# A helical minibinder on the sheet of a DUF2190 protein

The site on this DUF2190 domain-containing protein is mostly β-strand, with valine, isoleucine and leucine side chains lying close to aspartates and a lysine. The chemical problem is to cover the nonpolar surface without stranding those charges away from water or a partner. The binder is a helical miniprotein of 63 residues.

Target sequence: MRIGTVDYGGQHNTAITYLLDNGTQIGDAVTATAAGTAGRGTADAALLGKVSTKEFDGLGAVVKRGVIVVPWTGAAVFGHQKIGVDGTGKAKVSATGRGCDVIGVDTTNNLAAIDLG

Starting binder: MSSDPESPTEIERRFRRALAALAEMGGNGSPLAESAWRYFRSQTSDPEARRLLDEIMREFMES

Predicted structure:
Amino acid sequence: MRIGTVDYGGQHNTAITYLLDNGTQIGDAVTATAAGTAGRGTADAALLGKVSTKEFDGLGAVVKRGVIVVPWTGAAVFGHQKIGVDGTGKAKVSATGRGCDVIGVDTTNNLAAIDLG
Amino acid sequence: MSSDPESPTEIERRFRRALAALAEMGGNGSPLAESAWRYFRSQTSDPEARRLLDEIMREFMES
Repeated sequence: MRIGTVDYGGQHNTAITYLLDNGTQIGDAVTATAAGTAGRGTADAALLGKVSTKEFDGLGAVVKRGVIVVPWTGAAVFGHQKIGVDGTGKAKVSATGRGCDVIGVDTTNNLAAIDLG
Repeated sequence: MSSDPESPTEIERRFRRALAALAEMGGNGSPLAESAWRYFRSQTSDPEARRLLDEIMREFMES
């Protein structure tokens, strides 16, 4: 069964549905901002995942596991890092971030590939 | 929890998803594709898994 544009088939095994804060876009790096809610949040908040879908009713899928590619800000890094949000939909290194394995950073396109586990 | 090596099929699926995620973000010419390829190759010593990763990478670069 499908509801709206949300598809819970096999491609969503790593994604969980959240209520998305106003202004959140597909592709954003997001944090948990309340129970059942994700958004761009406040800078340095721990990375939750990446928005993969967005519904007109404010719900969307957040990929919380596996490898994601997200917008990045800051210096290029690799290996185990603490990763948070920058508050604008990008990921960055943050002392209060979530422990992740950064595969790499592309500073030309401002993207990072991050293994969330 | 099991510590069994990831199967070649599972590694293939994960790498294809990573490359799709990169392409979705407009990164088709990005060095992140090579970075991801090296990363996934480092996660396995299985020759079949490595061969699949190399085939997928070649396919991606040719598209």

All structures and outcomes here are computed, and none has been measured in a lab.

At the start, binder helix 1 lies over target Val67 and Val69, with salt bridges from Arg14 to target Asp115 and from Glu24 to target Lys50. Helix 2 sets Leu32 against target residues 104–106 and 111–113, while Tyr39 hydrogen-bonds to target Asp101 and Asp115. Each step makes changes to the binder and is compared with the baseline, the best design so far.

## The two helices on the sheet

Step 1, Pro31Ala/Ala36Glu, ranks far lower. In the baseline, Pro31 rests against target Asp106 and Ala36 grazes target Ile103, both from helix 2. The variant has no reliable pose. A carboxylate beside isoleucine is a plausible cause, though the loss of proline may contribute.

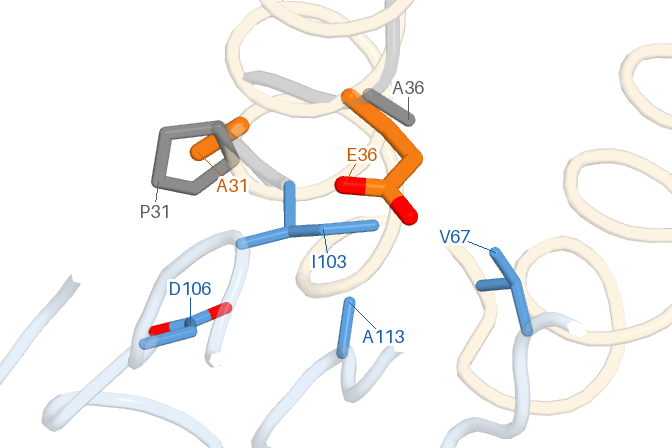
Ala36Glu and Pro31Ala laid onto the earlier pose near target Ile103 and Asp106, with old side chains gray, new ones orange and target residues blue. In every panel, a dashed line is a polar contact in that particular model; a bond that most other predictions lack is treated as absent in the text.

With Arg17Phe/Leu22Phe/Ser30Asp/Pro31Phe in step 2, the modelled interface deteriorates sharply, and the binder cannot be placed with confidence. Arg17 only brushes target Thr14, but Leu22 covers target Val69, and Ser30 and Pro31 both meet target Asp106. The new rings may crowd the surface, and Asp30 replaces a hydrogen-bond donor with a like charge.

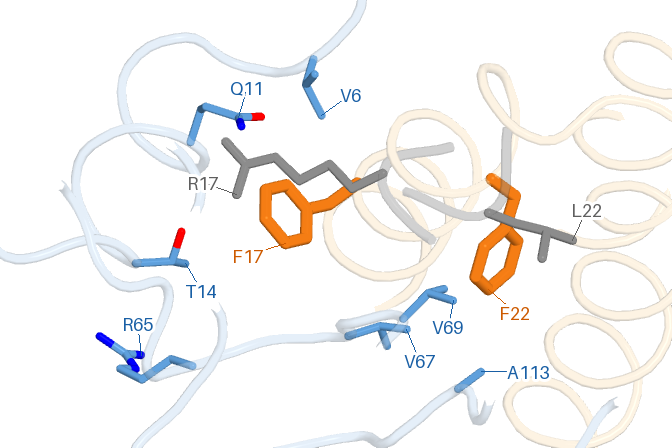
Arg17Phe and Leu22Phe, with target residues including Thr14, Val67 and Val69.

Step 3, Ala18Thr/Ser63Gln, ranks higher and becomes the baseline. Thr18 in helix 1 sits against target Val67, as alanine does, and its branched side chain may fill the space better. Residue 63, at the binder's tail, makes no lasting contact in either form. Thr18 is the likelier contributor, but it is not tested alone.

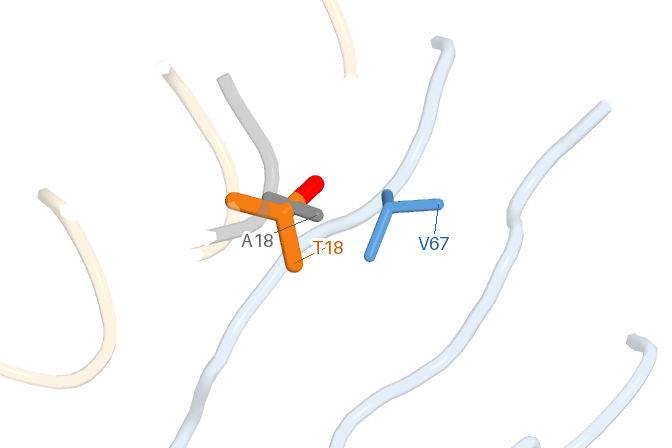
Ala18Thr beside target Val67.

## Helix 1 near target Asp115

Arg14Lys/Gly29Leu, step 4, ranks lower. In the current baseline, Arg14 only skims target Val67 and Asp115. The shorter lysine keeps the charge but loses those contacts, and binder Arg13 leaves target Gln11. Position 29, at the start of helix 2, stays clear of the target either way.

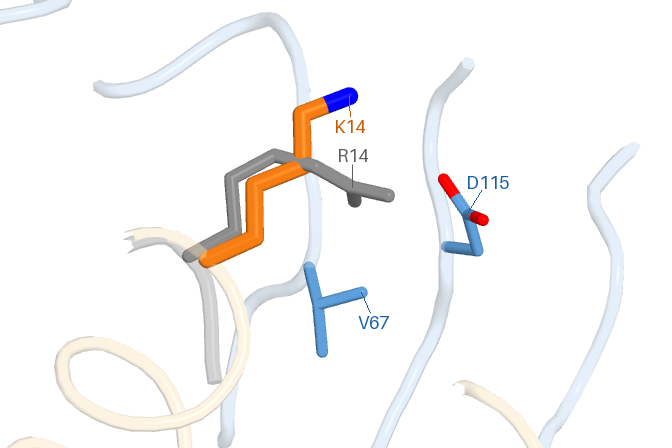
Arg14Lys with target Val67 and Asp115.

In step 5, Glu6Met/Arg14Lys, the modelled interface also deteriorates. Lys14 again finds no steady partner, and loop position 6 has none as glutamate or methionine.

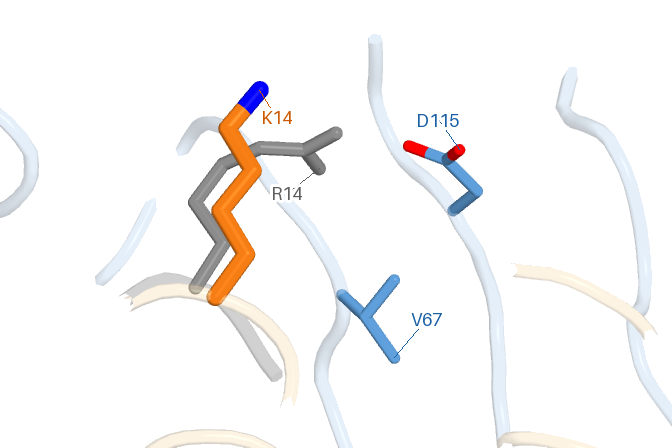
Position 14 as arginine and as lysine, near target Val67 and Asp115.

Step 6, Arg14Lys/Arg50Leu, leaves the ranking about level, and the baseline stays. Lys14 is disengaged as before, while position 50 in helix 3 makes no steady target contact. The contacts do not explain why this pair fares differently, so lysine cannot take sole blame for the previous two results.

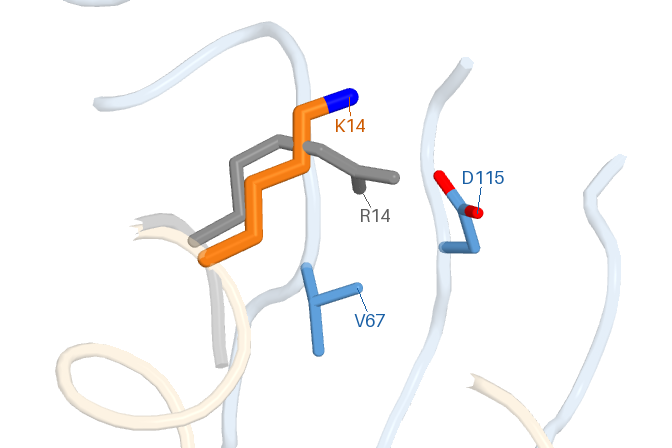
The Arg14Lys change alongside target Val67 and Asp115.

## Around target Val69 and Asp106

Step 7 combines Arg14Asn/Ala21Ser/Met25Gln/Ser30Tyr and ranks lower. In the baseline, Met25 covers target Val69, Pro71 and Leu111. Gln25 gives up Pro71 but forms hydrogen bonds to target Lys50 and the Val69 backbone, and Ser21 stays on Val69. Meanwhile, Tyr30 loses the hydrogen bond to target Asp106, and binder Asn14 and Arg13 fall out of contact. The new bonds may not repay these losses, since polar groups must shed water to form them.

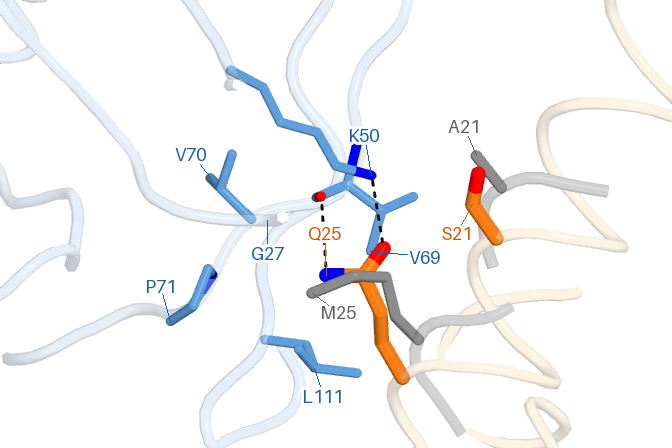
Met25Gln and Ala21Ser among target Lys50, Val69, Pro71 and Leu111.

The pair in step 8, Ala21Met/Ser30Thr, ranks below the baseline. Met21 reaches target Ile68 as well as Val69. Thr30 preserves the hydrogen bond to target Asp106, but binder Pro31 no longer rests on that residue. The added bulk may disturb how the helices sit, although neither change is isolated.

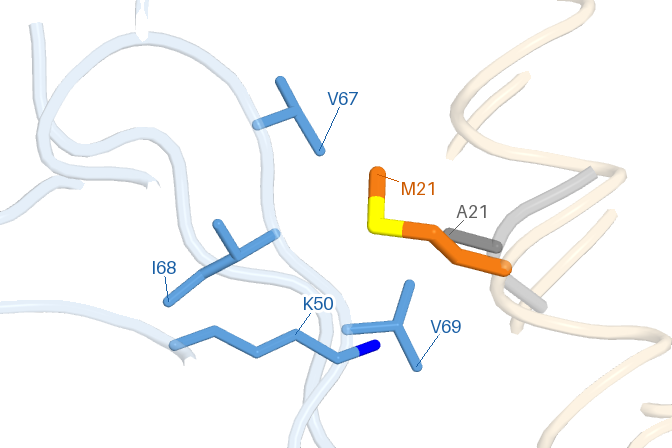
Ala21Met near target Val67, Ile68 and Val69.

Leu22Ile/Ser35Gly, step 9, makes little difference and is not kept. Ile22 touches target Val69 more lightly than leucine, and position 35 just grazes target Ile103 with or without its side chain. The backbone of binder Gly26 gains a hydrogen bond to target Asn109, while Arg13 loses target Gln11 and Leu32 loses target Ala112. These gains and losses may cancel.

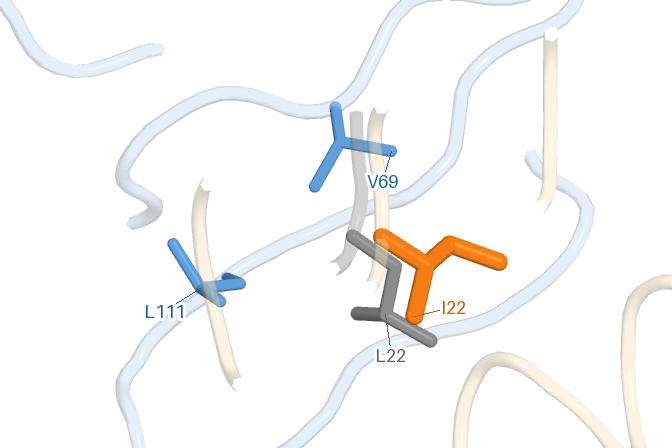
Leu22Ile with target Val69 and Leu111.

Step 10, Arg13Lys/Arg17Lys/Ser30Asp/Ala36Val, ranks about the same, so it too is set aside. The lysines drop the arginines' contacts around target Gln11, and Asp30 makes no bond to target Asp106, suggesting that these interactions are dispensable. Val36 lightly touches target Ile103 and Ala113, so a modest nonpolar side chain appears to fit there.

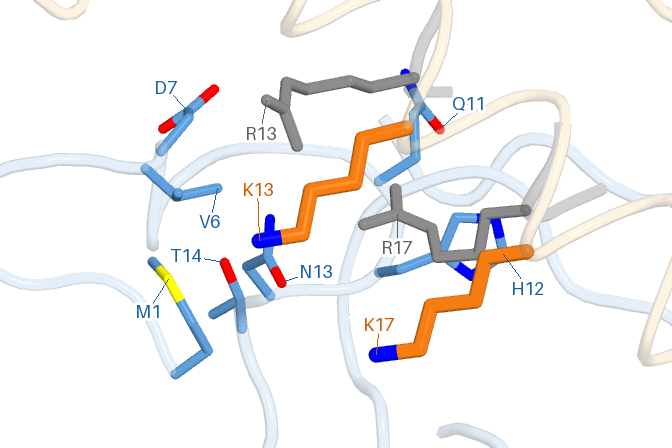
Arg13Lys and Arg17Lys near target Gln11, His12 and Thr14.

In step 11, Leu22Ile/Met25Ala, the modelled interface improves, and both changes enter the baseline. Ala25 keeps target Val69 but releases Pro71 and Leu111, and Ile22 touches Val69 lightly. The binder shifts: Ala21 moves from target Val69 to Val67, Leu32 gains Val69, and Arg14 forms a salt bridge with target Asp101. The links from Arg13 to target Gln11 and from Ser30 to target Asp106 disappear. Trimming methionine may let the helices settle differently, though its effect cannot be separated from that of Ile22.

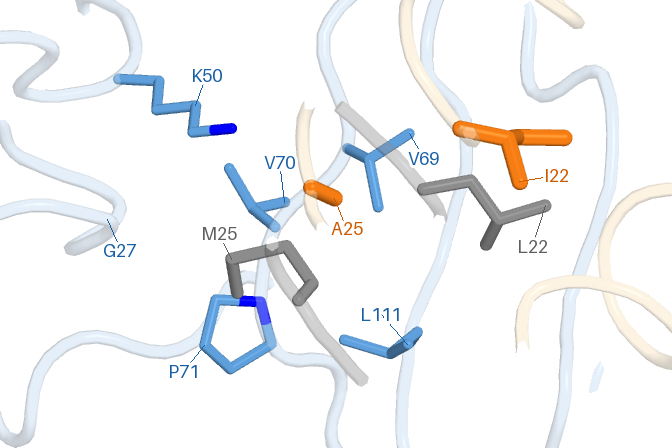
Met25Ala and Leu22Ile near target Val69, Pro71 and Leu111.

## Along the strand bearing target Ile103

Step 12, Ile22Phe/Tyr39Phe, ranks far lower and yields no dependable pose. In the shifted baseline, Tyr39 lies against target Phe78, Gly79 and Ile103 and hydrogen-bonds to target Asp101. Phenylalanine keeps the ring but lacks the hydroxyl for that bond. Phe22 also appears in step 2, so crowding at target Val69 is an equally reasonable explanation.

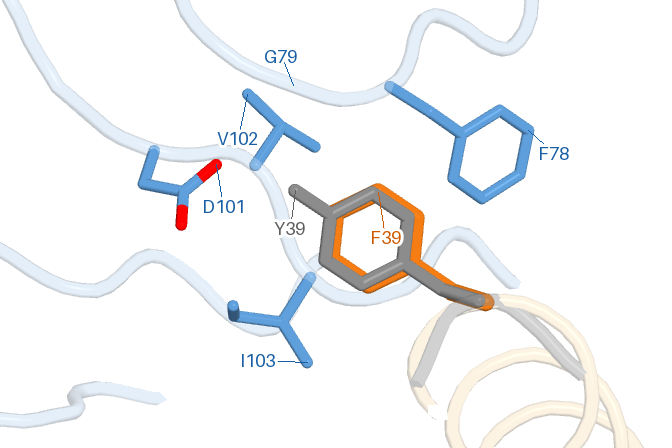
Tyr39Phe laid onto the earlier pose, with target Phe78, Gly79, Asp101 and Ile103.

Under Ser35Ala/Ala36Trp, step 13, the modelled interface deteriorates greatly, with no trustworthy placement. Baseline Ser35 sits on target Gly104 and hydrogen-bonds to the Val105 backbone, while Ala36 lies against target Ile103. Alanine cannot make that side-chain bond, and tryptophan probably needs more room than exists between helix and strand.

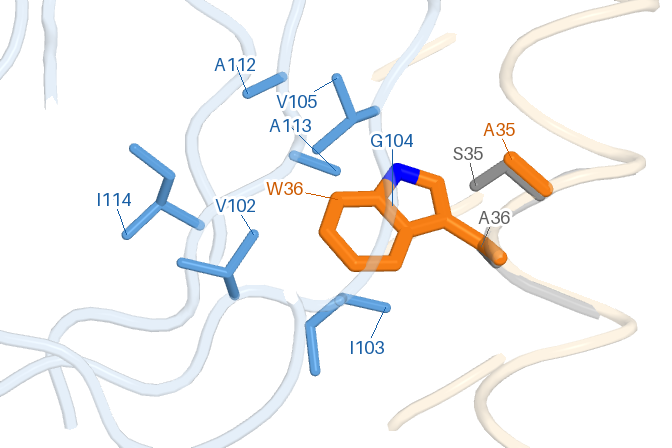
Ala36Trp and Ser35Ala laid onto the earlier pose, near target Ile103, Gly104 and Val105.

Step 14, Ser35Asn/Tyr39His, ranks lower, and the binder moves. Asn35 trades target Gly104 and the backbone bond for contact with Ile103. His39 keeps target Ile103 and bonds to Asp115, but leaves Phe78, Gly79 and Asp101. Binder Gly26, Ser30 and Phe40 pick up target Asn109, Asp106 and Val67, respectively, while Arg14 loses its salt bridges and Ala21 leaves Val67. The smaller ring may be unable to span the space that tyrosine fills.

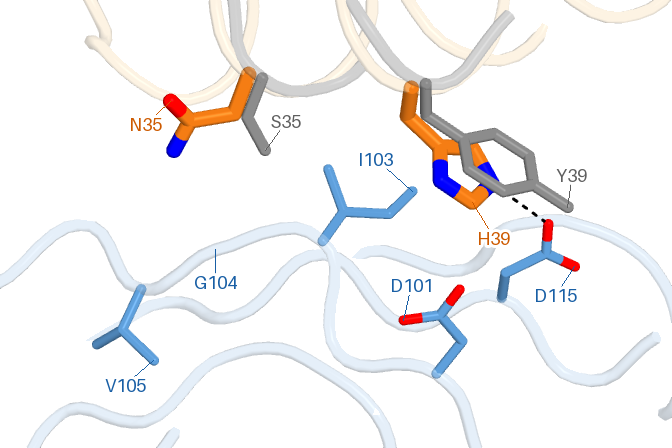
Tyr39His and Ser35Asn, with the old binder laid onto the new pose, near target Asp101, Ile103 and Asp115.

Thr18Met/Ser35Asn/Tyr39Glu/Phe40Ile, step 15, ranks far below the baseline, and its pose is too uncertain to read. The replaced residues cover target Val67, Ile103 and Gly104. Glu39 is a likely liability because it removes the ring and brings negative charge toward target Asp101, but any of the changes could contribute.

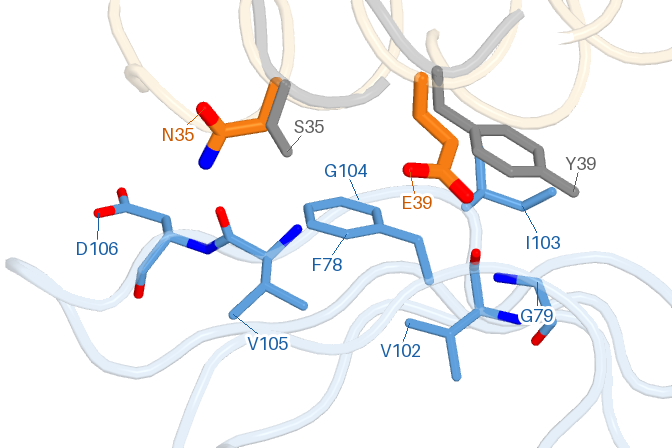
Tyr39Glu and Ser35Asn laid onto the earlier pose, near target Phe78, Ile103 and Val105.

Step 16, Arg17Thr/Ser35Met, holds roughly even and is not carried forward. Thr17 loses arginine's faint contacts with target Gln11 and Val67. Met35 still covers target Gly104 without the backbone hydrogen bond, so that bond seems replaceable. As the pose shifts, binder Ala25, Ser30 and Tyr39 gain contact with target Leu111, Asp106 and Asp101, respectively. This may offset what is lost: Arg14's bridge to target Asp101, Ala21 on Val67 and Leu32 on Val69.

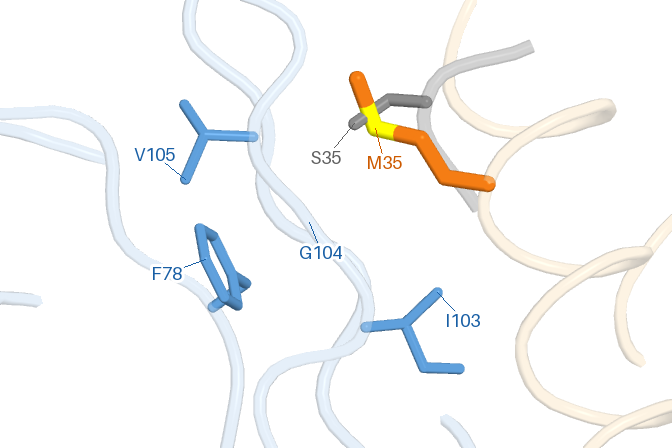
Ser35Met with target Phe78, Ile103, Gly104 and Val105.

## The target's valine patch and its border

Step 17, Ile11Ala/Arg14Leu/Pro31Asn/Phe40Leu, ranks higher, and all four changes join the baseline. Leu14 gives up the salt bridges to target Asp101 and Asp115 for light contact with Val67, Ile103 and Asp115. Asn31 stays against target Asp106, Leu40 stays on Ile103, and position 11 remains off the interface. Exposed salt bridges often contribute little, and the leucines may suit the nonpolar patch better. The contacts do not single out a cause.

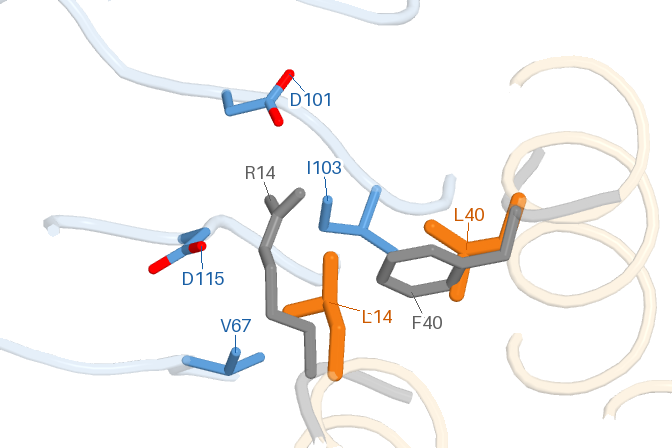
Arg14Leu and Phe40Leu around target Val67, Asp101, Ile103 and Asp115.

With Ala25Pro/Ala36Glu in step 18, the modelled interface deteriorates severely and no pose is well supported. The baseline alanines lie against target Val69 and Ile103, respectively. Proline lacks the backbone NH used in helical hydrogen bonding and may distort helix 1. Glu36, as in step 1, would put a charge against a nonpolar side chain.

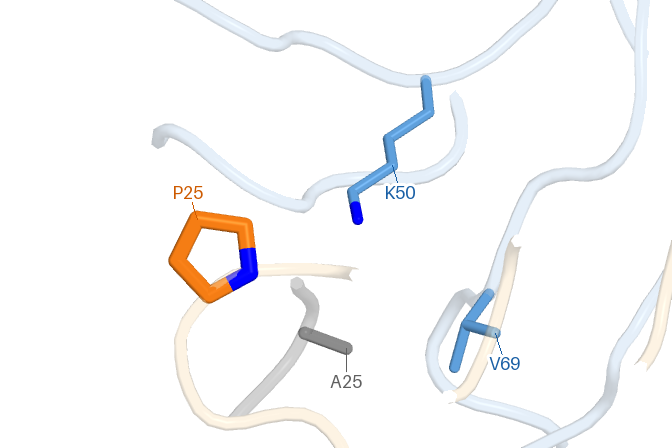
Ala25Pro laid onto the earlier pose, near target Lys50 and Val69.

Step 19, Ala21Gly/Ile22Lys, ranks much lower, and the binder is displaced. Gly21 loses target Val67, while Lys22 leaves target Val69 and only brushes Asp57. Binder Thr18 and Ala25 also lose their hold on the sheet. Glycine tends to weaken a helix and lysine is costly to bury, so both could help pull helix 1 off the valines.

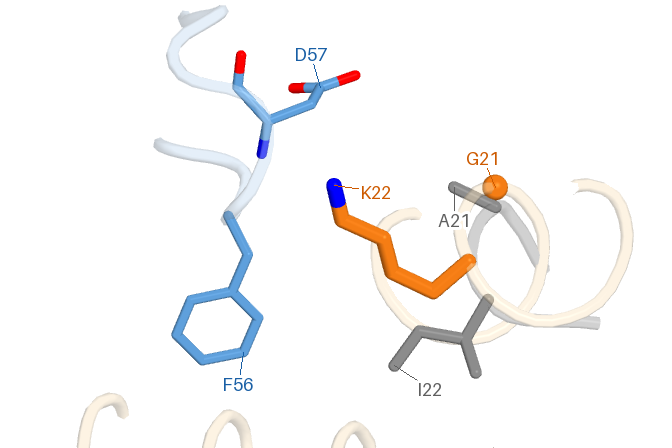
Ile22Lys and Ala21Gly, with the old binder laid onto the new pose, near target Phe56 and Asp57.

## The whole interface

The best design is the baseline from step 17. It ranks far higher than the starting binder, and its interface is predicted with confidence. It carries Ile11Ala/Arg14Leu/Ala18Thr/Leu22Ile/Met25Ala/Pro31Asn/Phe40Leu/Ser63Gln.

Final binder: MSSDPESPTEAERLFRRTLAAIAEAGGNGSNLAESAWRYLRSQTSDPEARRLLDEIMREFMEQ

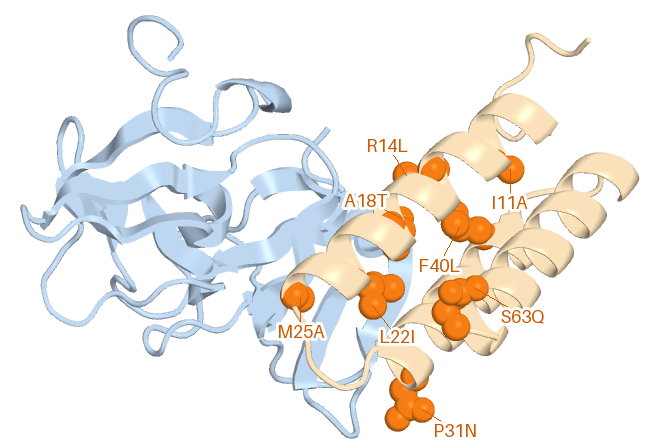
The final complex, with the target pale blue, the binder pale orange and side chains that differ from the start as orange spheres.

## What the site asks of a binder

The predictions favor compact, uncharged side chains over the target's valines. On helix 1, Thr18 and Ala21 cover target Val67, with Thr18 also reaching Ile103, while Ile22 and Ala25 cover Val69.

On helix 2, Leu32 spans target Val69, residues 104–106 and residues 111–113, although no step tests a replacement. Target Ile103 takes a small nonpolar residue at binder position 36 and leucine at 40. Tyrosine is favored at 39, with its ring against target Phe78, Gly79 and Ile103 and its hydroxyl at Asp101. Ser35 fits over target Gly104 and bonds to the Val105 backbone, though methionine is tolerated. Asn31 rests on target Asp106. Salt bridges from position 14 and the hydrogen bond from position 30 appear optional.

The predictions disfavor designs with phenylalanine or lysine at binder position 22, glutamate or tryptophan at 36, glycine or methionine at 21, proline at 25, or a replacement for Tyr39. Each of these is tested alongside other changes, so the individual penalties remain inferences.